Interviewer: How does an antibody Fv grip helices that mix small, nonpolar side chains with exposed charges? Our target is an Asp23 family protein from Kroppenstedtia.

Its sequence is: MGAPEREVQGALEAAVAAAAANTEGIQKVTGCEVEVKSPESLVREGERAVTVRLKMVVEYGANIPEVGKRVAGGVRQTIFRISGWGLSEIVLEVEDVYLPDHTAEEGPEKG

The starting heavy chain (HC) and light chain (LC), each numbered sequentially, are: VH: EVQLVESGGGLVKPGGSLKLSCAASGFTFSKLFMSWVRQSPEKRLEWVAEVDEDGDDTYYPDTLTGRFTISRDNAKNTLYLEMTSLRSEDTAMYYCASDTMGRYYWGQGTLVTVSA VL: DIVMTQSPSSLAVSVGEKVTMSCRSSQSLGSEKSSIQLLAWFQQKPGQSPKMLIYWGSNRYSGVPDRFTGSGSGTDFTLTISSVQAEDLAVYYCKQEFLPMTFGGGTKLEIK

Co-folded model of the target and the binder:
């Protein structure tokens, strides 16, 4: 895999992670891996050539199956827009559920 | 030669409804996500809707959810946008598009005017 | 939503002059070290639909003349036309490729 292919995968990883993080019900994304199966000229437009693995923390009380569906949809749209390729496989791993802190935190991020 | 031809625009009163069509040719329509993008009289561009290649998944900005419905008929190579509860701010040129890095198709647009 | 701000809103130049125009995003569109930025530039000539000029920040779309160059990274991007031609009369838009995708307000280029 040459440097241009690695840069495309990096750009896709950034966009996919952002799409997932911006999905209702997601607290944060803790991992994102994107692989392009055949990035050379032999990959046809619209072909399902992209595999995604995401690790996420969901918000307390979220309907996890529904959140997963929304994430998968946004990721698929993002990959198509940026690359013209389809999503071959997506693996969503829920690592944790965000639990509200019982004590208030103060710091520079406040307000 | 790729062509996207919109139709169905016109003058409509506030609260009214309108359904736009986009006839596609020159590419494999059923392999692409398709979009509607509109341009206001002030020339601002705004993404309006997107539908996946099968018509199963649709996407809208929050401000348009519930009023606009994108759909497609792959047997007819046609994209649709159904608009209801139209408002004056919906006045725009509506473009049919498939706007990806590897492929950038845009139609000529169809004008929708919402006016009393 | 990512806000895209273009400047100037309009400018006028003579044929043969160099033109630069700016697009700024409210969030990063890629690593500053990456040659791939999730930003595109479009040209809209009078009476026409928008057409792609630049994708991924700096990649020229097929058939676009060499005088068009996209540059920049992160949140600050520039479209440069090295020697303006009469047919370059248009409004130029930037668009970011994250969801929901959003456009800048445009820069109108006029020919003196």
């Amino acid at each position: 895999m040459g440097a241009p292919e690695r840069e495309v995968q990096g750009a896709l990883e950034a966009a996919v992670a952002a799409a997932a993080a911006n999905t209702e019900g997601i607290q944060k994304v803790t991992g994102c891996e994107v692989e392009v199966k055949s990035p050379e000229s032999l990959v046809r437009e619209g072909e399902r050539a992209v595999t995604v693995r995401l690790k996420m923390v969901v918000e307390y009380g979220a309907n996890i199956p529904e959140v997963g569906k929304r994430v998968a949809g946004g990721v698929r749209q993002t990959i198509f827009r940026i690359s013209g390729w389809g999503l071959s496989e997506i693996v969503l791993e829920v690592e944790d559920v965000y639990l509200p802190d019982h004590t208030a935190e103060e710091g520079p991020e406040k307000g | 030669e790729v062509q996207l031809v919109e139709s169905g625009g016109g003058l409509v009163k506030p609260g009214g409804s309108l359904k736009l069509s986009c006839a596609a040719s020159g590419f494999t329509f059923s392999k692409l996500f398709m979009s509607w993008v509109r341009q206001s009289p002030e020339k601002r561009l705004e993404w309006v809707a997107e539908v996946d290649e099968d018509g199963d998944d649709t996407y809208y900005p929050d401000t348009l959810t519930g009023r606009f419905t994108i759909s497609r008929d792959n047997a007819k190579n046609t994209l649709y946008l159904e608009m209801t509860s139209l408002r004056s701010e919906d006045t725009a040129m509506y473009y049919c598009a498939s706007d990806t890095m590897g492929r950038y198709y845009w139609g000529q647009g169809t004008l929708v005017t919402v006016s009393a | 939503d990512i806000v895209m701000t273009q400047s100037p809103s309009s400018l006028a130049v003579s044929v043969g002059e160099k033109v630069t125009m700016s697009c700024r995003s409210s969030q990063s569109l890629g690593s500053e070290k990456s040659s791939i930025q999730l930003l595109a530039w479009f040209q809209q000539k009078p009476g026409q639909s928008p057409k792609m000029l630049i994708y991924w920040g700096s990649n020229r779309y097929s058939g676009v003349p060499d005088r068009f160059t996209g540059s920049g990274s992160g949140t600050d991007f520039t479209l440069t036309i090295s020697s303006v031609q009469a047919e370059d009369l248009a409004v130029y838009y930037c668009k970011q490729e994250f969801l929901p995708m959003t456009f800048g307000g445009g820069t109108k280029l006029e020919i003196k």

Designer: It has to cover the nonpolar surface while giving the charges partners. All structures and binding effects here are predictions from modelled interfaces, not measurements.

Interviewer: How does leucine in place of LC Ile36 look for binding?

Designer: Promising: predicted binding improves. Either side chain rests against target Glu7, Val8 and Ala11, but now LC Ser34 hydrogen-bonds to Glu7 and LC Lys33 pairs with target Glu13. Leucine's shape may seat this loop better. The mutant becomes the parent sequence.

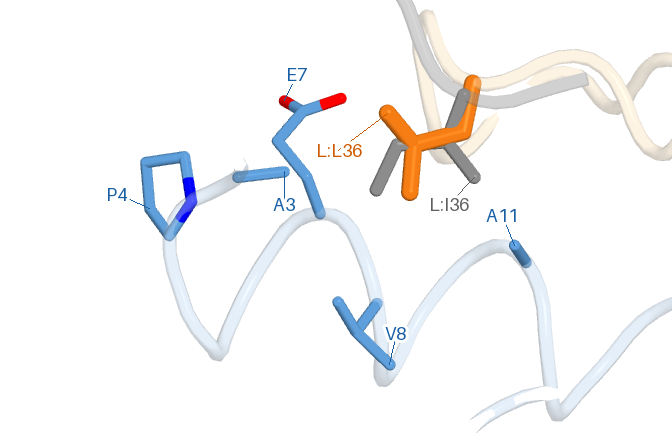
Leucine in place of LC Ile36 beside Glu7, Val8 and Ala11, with the old side chain gray, the new orange and target residues blue. Each close-up shows one of several predicted models, with close polar atoms joined by dashes; the text goes by what most predictions agree on, which may be fewer bonds.

Interviewer: What is your verdict on serine in place of HC Lys31, with isoleucine back at LC position 36?

Designer: A predicted hindrance. Serine removes a positive charge near target Arg44 and grazes Phe80, but the new bonds to Glu7 and Glu13 disappear. That fits a preference for leucine, which stays.

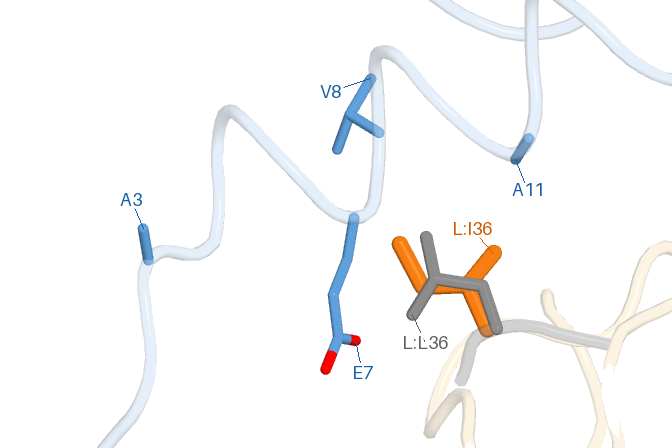
Isoleucine in place of LC Leu36, near target Glu7, Val8 and Ala11.

Interviewer: Predict the outcome of tyrosine in place of HC Phe33 and glycine in place of LC Pro100.

Designer: Complex formation is predicted to be favoured. Tyrosine keeps the ring's contacts with target Arg76, Gln77 and Phe80 and adds a hydrogen bond to Arg76. Glycine's backbone bonds to target Arg81, where proline had no stable contact, although LC Glu97 loses its salt bridge there. Either mutation could be responsible, and both join the parent sequence.

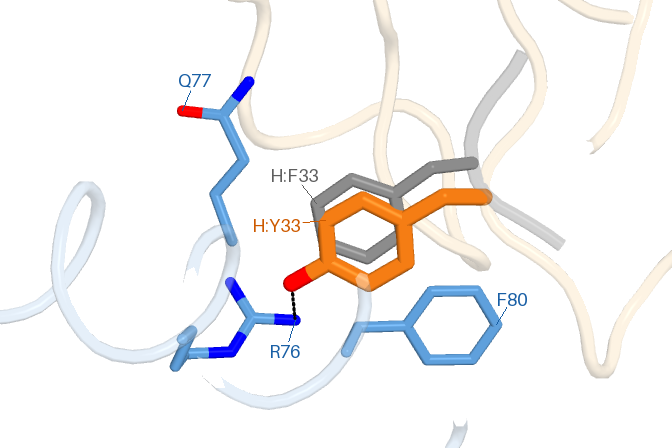
Tyrosine in place of HC Phe33, near target Arg76, Gln77 and Phe80.

Interviewer: Is binding lower or higher with phenylalanine in place of HC Asp52 and tyrosine in place of LC Ser34?

Designer: Much lower, in the prediction. Phenylalanine lies against target Arg76 but cannot replace aspartate's salt bridge, and HC Tyr33 loses its bond there too. The new tyrosine gives up serine's hydrogen bonds to target Glu7. Bulk seems a poor exchange for polar pairing.

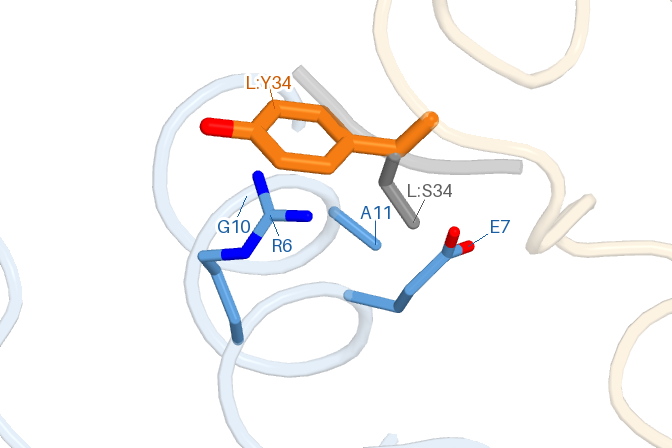
Tyrosine in place of LC Ser34, near target Arg6, Glu7 and Gly10.

Interviewer: True or false: asparagine in place of both HC Asp52 and LC Leu99 would cost some binding.

Designer: True, predicted binding falls. The salt bridge and Tyr33's bond to target Arg76 both go. Leucine's packing against target Ala18 and Asn22 gives way to glancing contacts, so lost charge and lost nonpolar surface may both count.

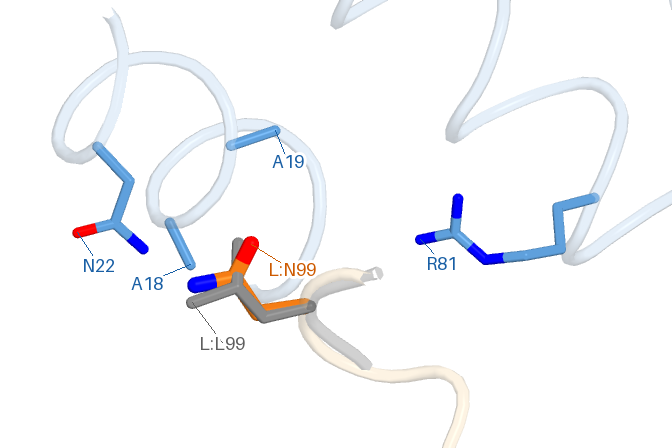
Asparagine in place of LC Leu99, near target Ala18, Ala19, Asn22 and Arg81.

Interviewer: How do serine in place of HC Arg103 and alanine in place of LC Leu38 look?

Designer: Poor; modelled binding deteriorates. Arginine's salt bridge to target Glu45 becomes a hydrogen bond. Leucine lay against target Ala11 and Ile82, whereas alanine scarcely reaches Ile82. Both replacements are probably too short.

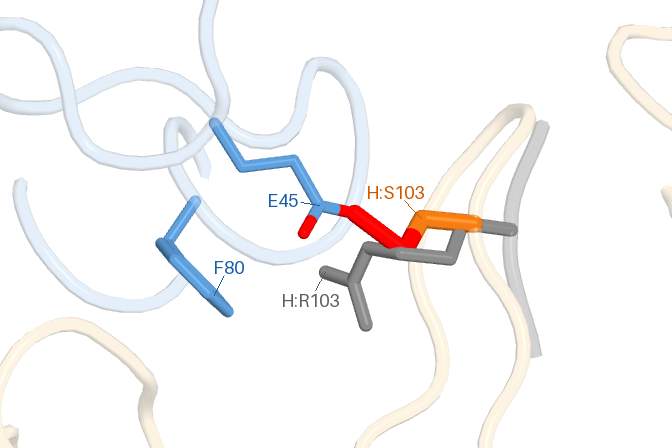
Serine in place of HC Arg103, near target Glu45 and Phe80.

Interviewer: Glutamate in place of HC Asp99, lysine in place of HC Met101: help or hindrance?

Designer: A predicted help, though the contacts don't explain it. Neither acid touches the target steadily. Lysine lies against target Ser83, giving up methionine's contact with Ile82 and backbone bond to Arg81, and other Arg81 contacts fade too. Both mutations enter the parent sequence.

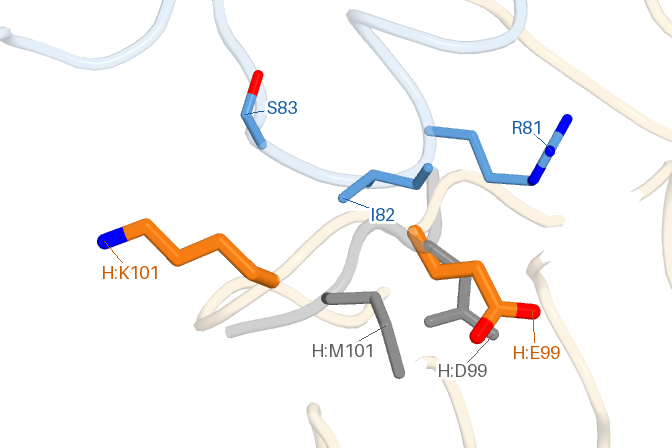
Glutamate in place of HC Asp99 and lysine in place of HC Met101, with target Arg81, Ile82 and Ser83.

Interviewer: What do you predict for serine in place of HC Thr100, with proline restored in place of LC Gly100?

Designer: Complex formation is predicted to be strongly disfavoured. Threonine hydrogen-bonds to the backbone of target Phe80 and Gly84; serine bonds to Glu45 instead. Proline loses glycine's light touch on target Arg81. The binder shifts, gaining salt bridges to Arg81 but losing those to Glu45 and Glu13. Either mutation might unsettle the loops.

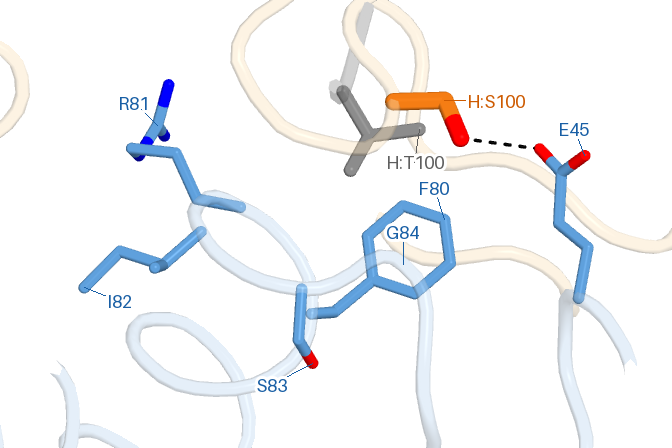
Serine in place of HC Thr100, near target Glu45, Phe80 and Gly84.

Interviewer: Lower or higher with arginine in place of HC Tyr33 and proline in place of LC Leu36?

Designer: Far lower, as modelled. Tyrosine's hydrogen bond gives way to a positive charge beside target Arg76, which loses its salt bridges with HC Asp52 and Glu53. Proline misses target Val8, and the Glu13 pairing goes. Repulsion and a distorted loop are plausible causes.

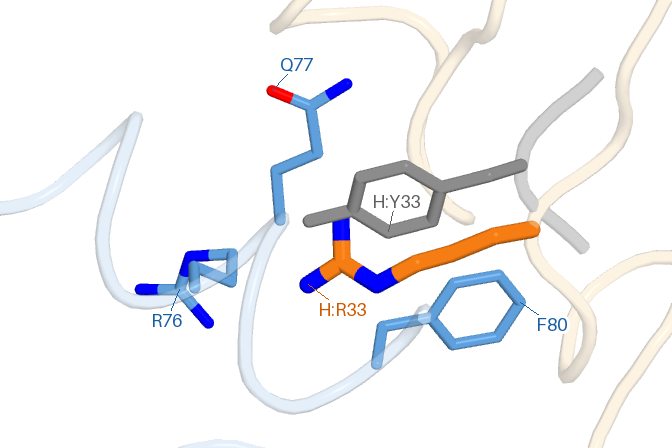
Arginine in place of HC Tyr33, near target Arg76, Gln77 and Phe80.

Interviewer: True or false: phenylalanine in place of LC Leu38, with glutamine in place of LC Glu97, costs binding.

Designer: True, the prediction is weaker binding, without a clear structural reason. Phenylalanine keeps contact with target Ile82 and adds Ala11 and Ala15, while glutamine preserves the backbone bond to Arg81. Glutamate's charge might matter near that arginine.

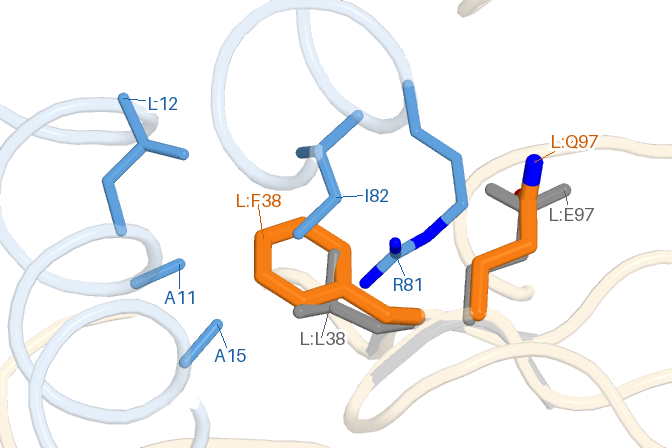
Phenylalanine in place of LC Leu38 and glutamine in place of LC Glu97, near target Ala11, Ala15, Arg81 and Ile82.

Interviewer: How about glutamate in place of LC Leu99 and aspartate in place of LC Gly100?

Designer: Poor; predicted binding declines. Glutamate hydrogen-bonds to target Asn22, and aspartate's backbone to Arg81, but leucine's cover over Ala18, Ala19 and Asn22 is lost. Alanine methyl groups offer a charge no partner, which may outweigh the new bonds.

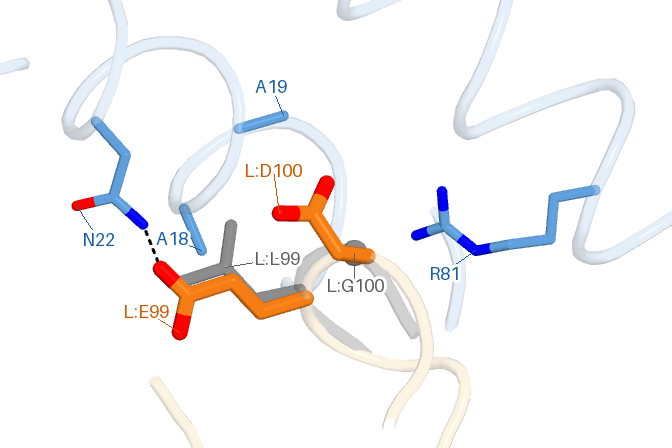
Glutamate in place of LC Leu99 and aspartate in place of LC Gly100, near target Ala18, Ala19, Asn22 and Arg81.

Interviewer: Your verdict on valine in place of HC Tyr33 and glutamine in place of HC Thr100?

Designer: A hindrance, by prediction. Valine still meets target Phe80 but loses Gln77 and the bond to Arg76. Glutamine only brushes target Gly84, without threonine's backbone bonds, and the Glu45 salt bridge goes. Both positions seem to need a well-placed hydroxyl.

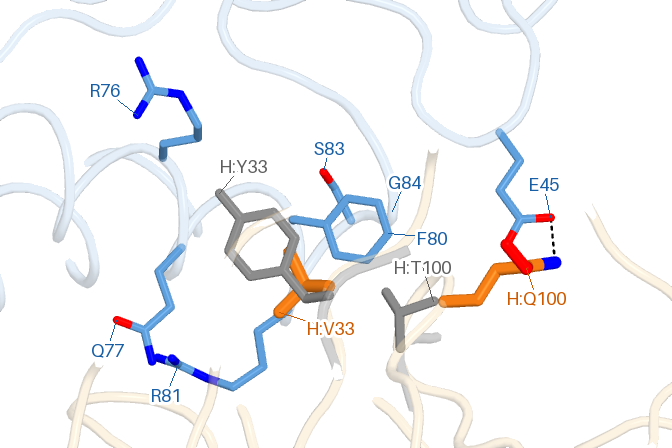
Valine in place of HC Tyr33 and glutamine in place of HC Thr100, near target Arg76, Gln77, Phe80 and Gly84.

Interviewer: Predict the effect of asparagine in place of HC Asp52 with isoleucine in place of HC Thr100.

Designer: Complex formation is predicted to suffer. Target Arg76 loses its salt bridges from HC positions 52 and 57. Isoleucine branches like threonine but has no hydroxyl for the target backbone, and again HC Arg103 parts from target Glu45.

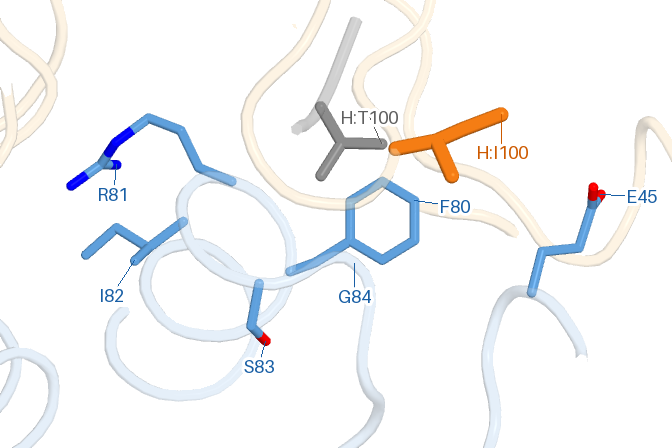
Isoleucine in place of HC Thr100, near target Glu45, Phe80 and Gly84.

Interviewer: Is binding lower or higher with threonine in place of LC Ser34 and isoleucine in place of LC Leu99?

Designer: Predicted lower. Threonine keeps serine's contacts, including the bonds to target Glu7. Isoleucine retains target Ala18 but loses Ala19 and Asn22, making it the likelier, though unproven, cause.

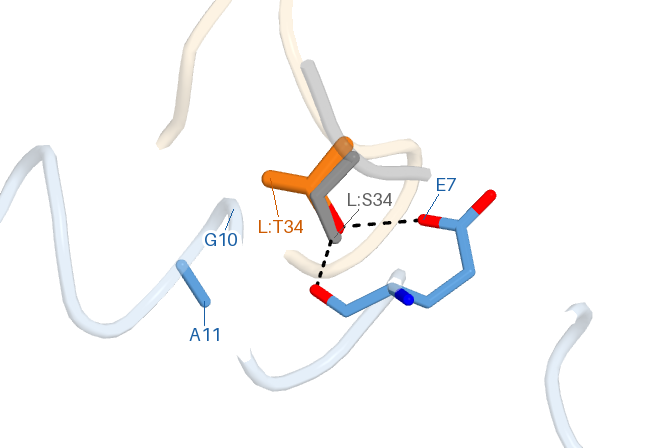
Threonine in place of LC Ser34, near target Glu7, Gly10 and Ala11.

Interviewer: True or false: threonine in place of LC Ser31 costs binding.

Designer: False; predicted binding is essentially retained. Serine skims target Gly10 and Ala14, while threonine rests on Ala14, apparently too small a gain to matter. The parent sequence stands.

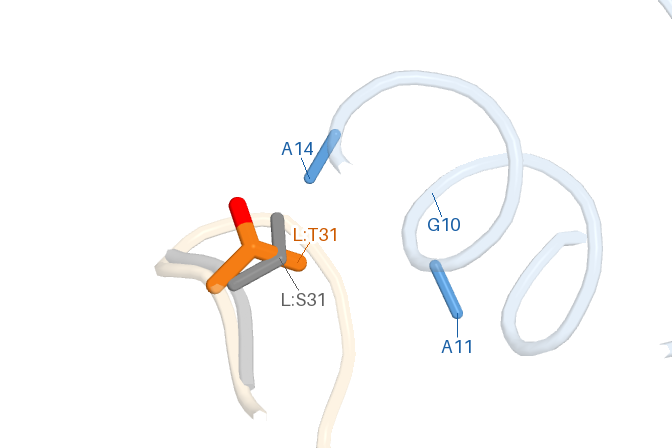
Threonine in place of LC Ser31, near target Gly10, Ala11 and Ala14.

Interviewer: Which design comes out best?

Designer: The one carrying HC Tyr33, Glu99 and Lys101 with LC Leu36 and Gly100. It is predicted to bind far better than the start, with a confidently modelled interface.

Its sequence is: VH: EVQLVESGGGLVKPGGSLKLSCAASGFTFSKLYMSWVRQSPEKRLEWVAEVDEDGDDTYYPDTLTGRFTISRDNAKNTLYLEMTSLRSEDTAMYYCASETKGRYYWGQGTLVTVSA VL: DIVMTQSPSSLAVSVGEKVTMSCRSSQSLGSEKSSLQLLAWFQQKPGQSPKMLIYWGSNRYSGVPDRFTGSGSGTDFTLTISSVQAEDLAVYYCKQEFLGMTFGGGTKLEIK

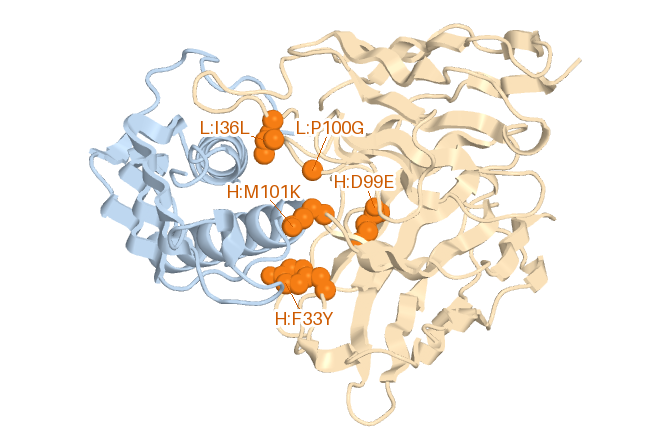
The final complex, with the target pale blue, the binder pale orange and side chains that differ from the start as orange spheres.

Interviewer: So what does this target want from a binder?

Designer: The predictions favour acids at HC 52, 53 and 57 around target Arg76, with HC Tyr33 bonding alongside. They favour HC Thr100 against the target backbone, HC Arg103 opposite target Glu45, LC Lys33 opposite target Glu13, and a small hydroxyl at LC 34 for target Glu7. Leucines at LC 36, 38 and 99 suit the nonpolar patches.

They argue against positive charge beside Arg76, trading salt bridges for bulk, and polar replacements over the alanines. Most mutations come in pairs, so these individual preferences are inferences; only LC Leu36 shows a predicted gain on its own.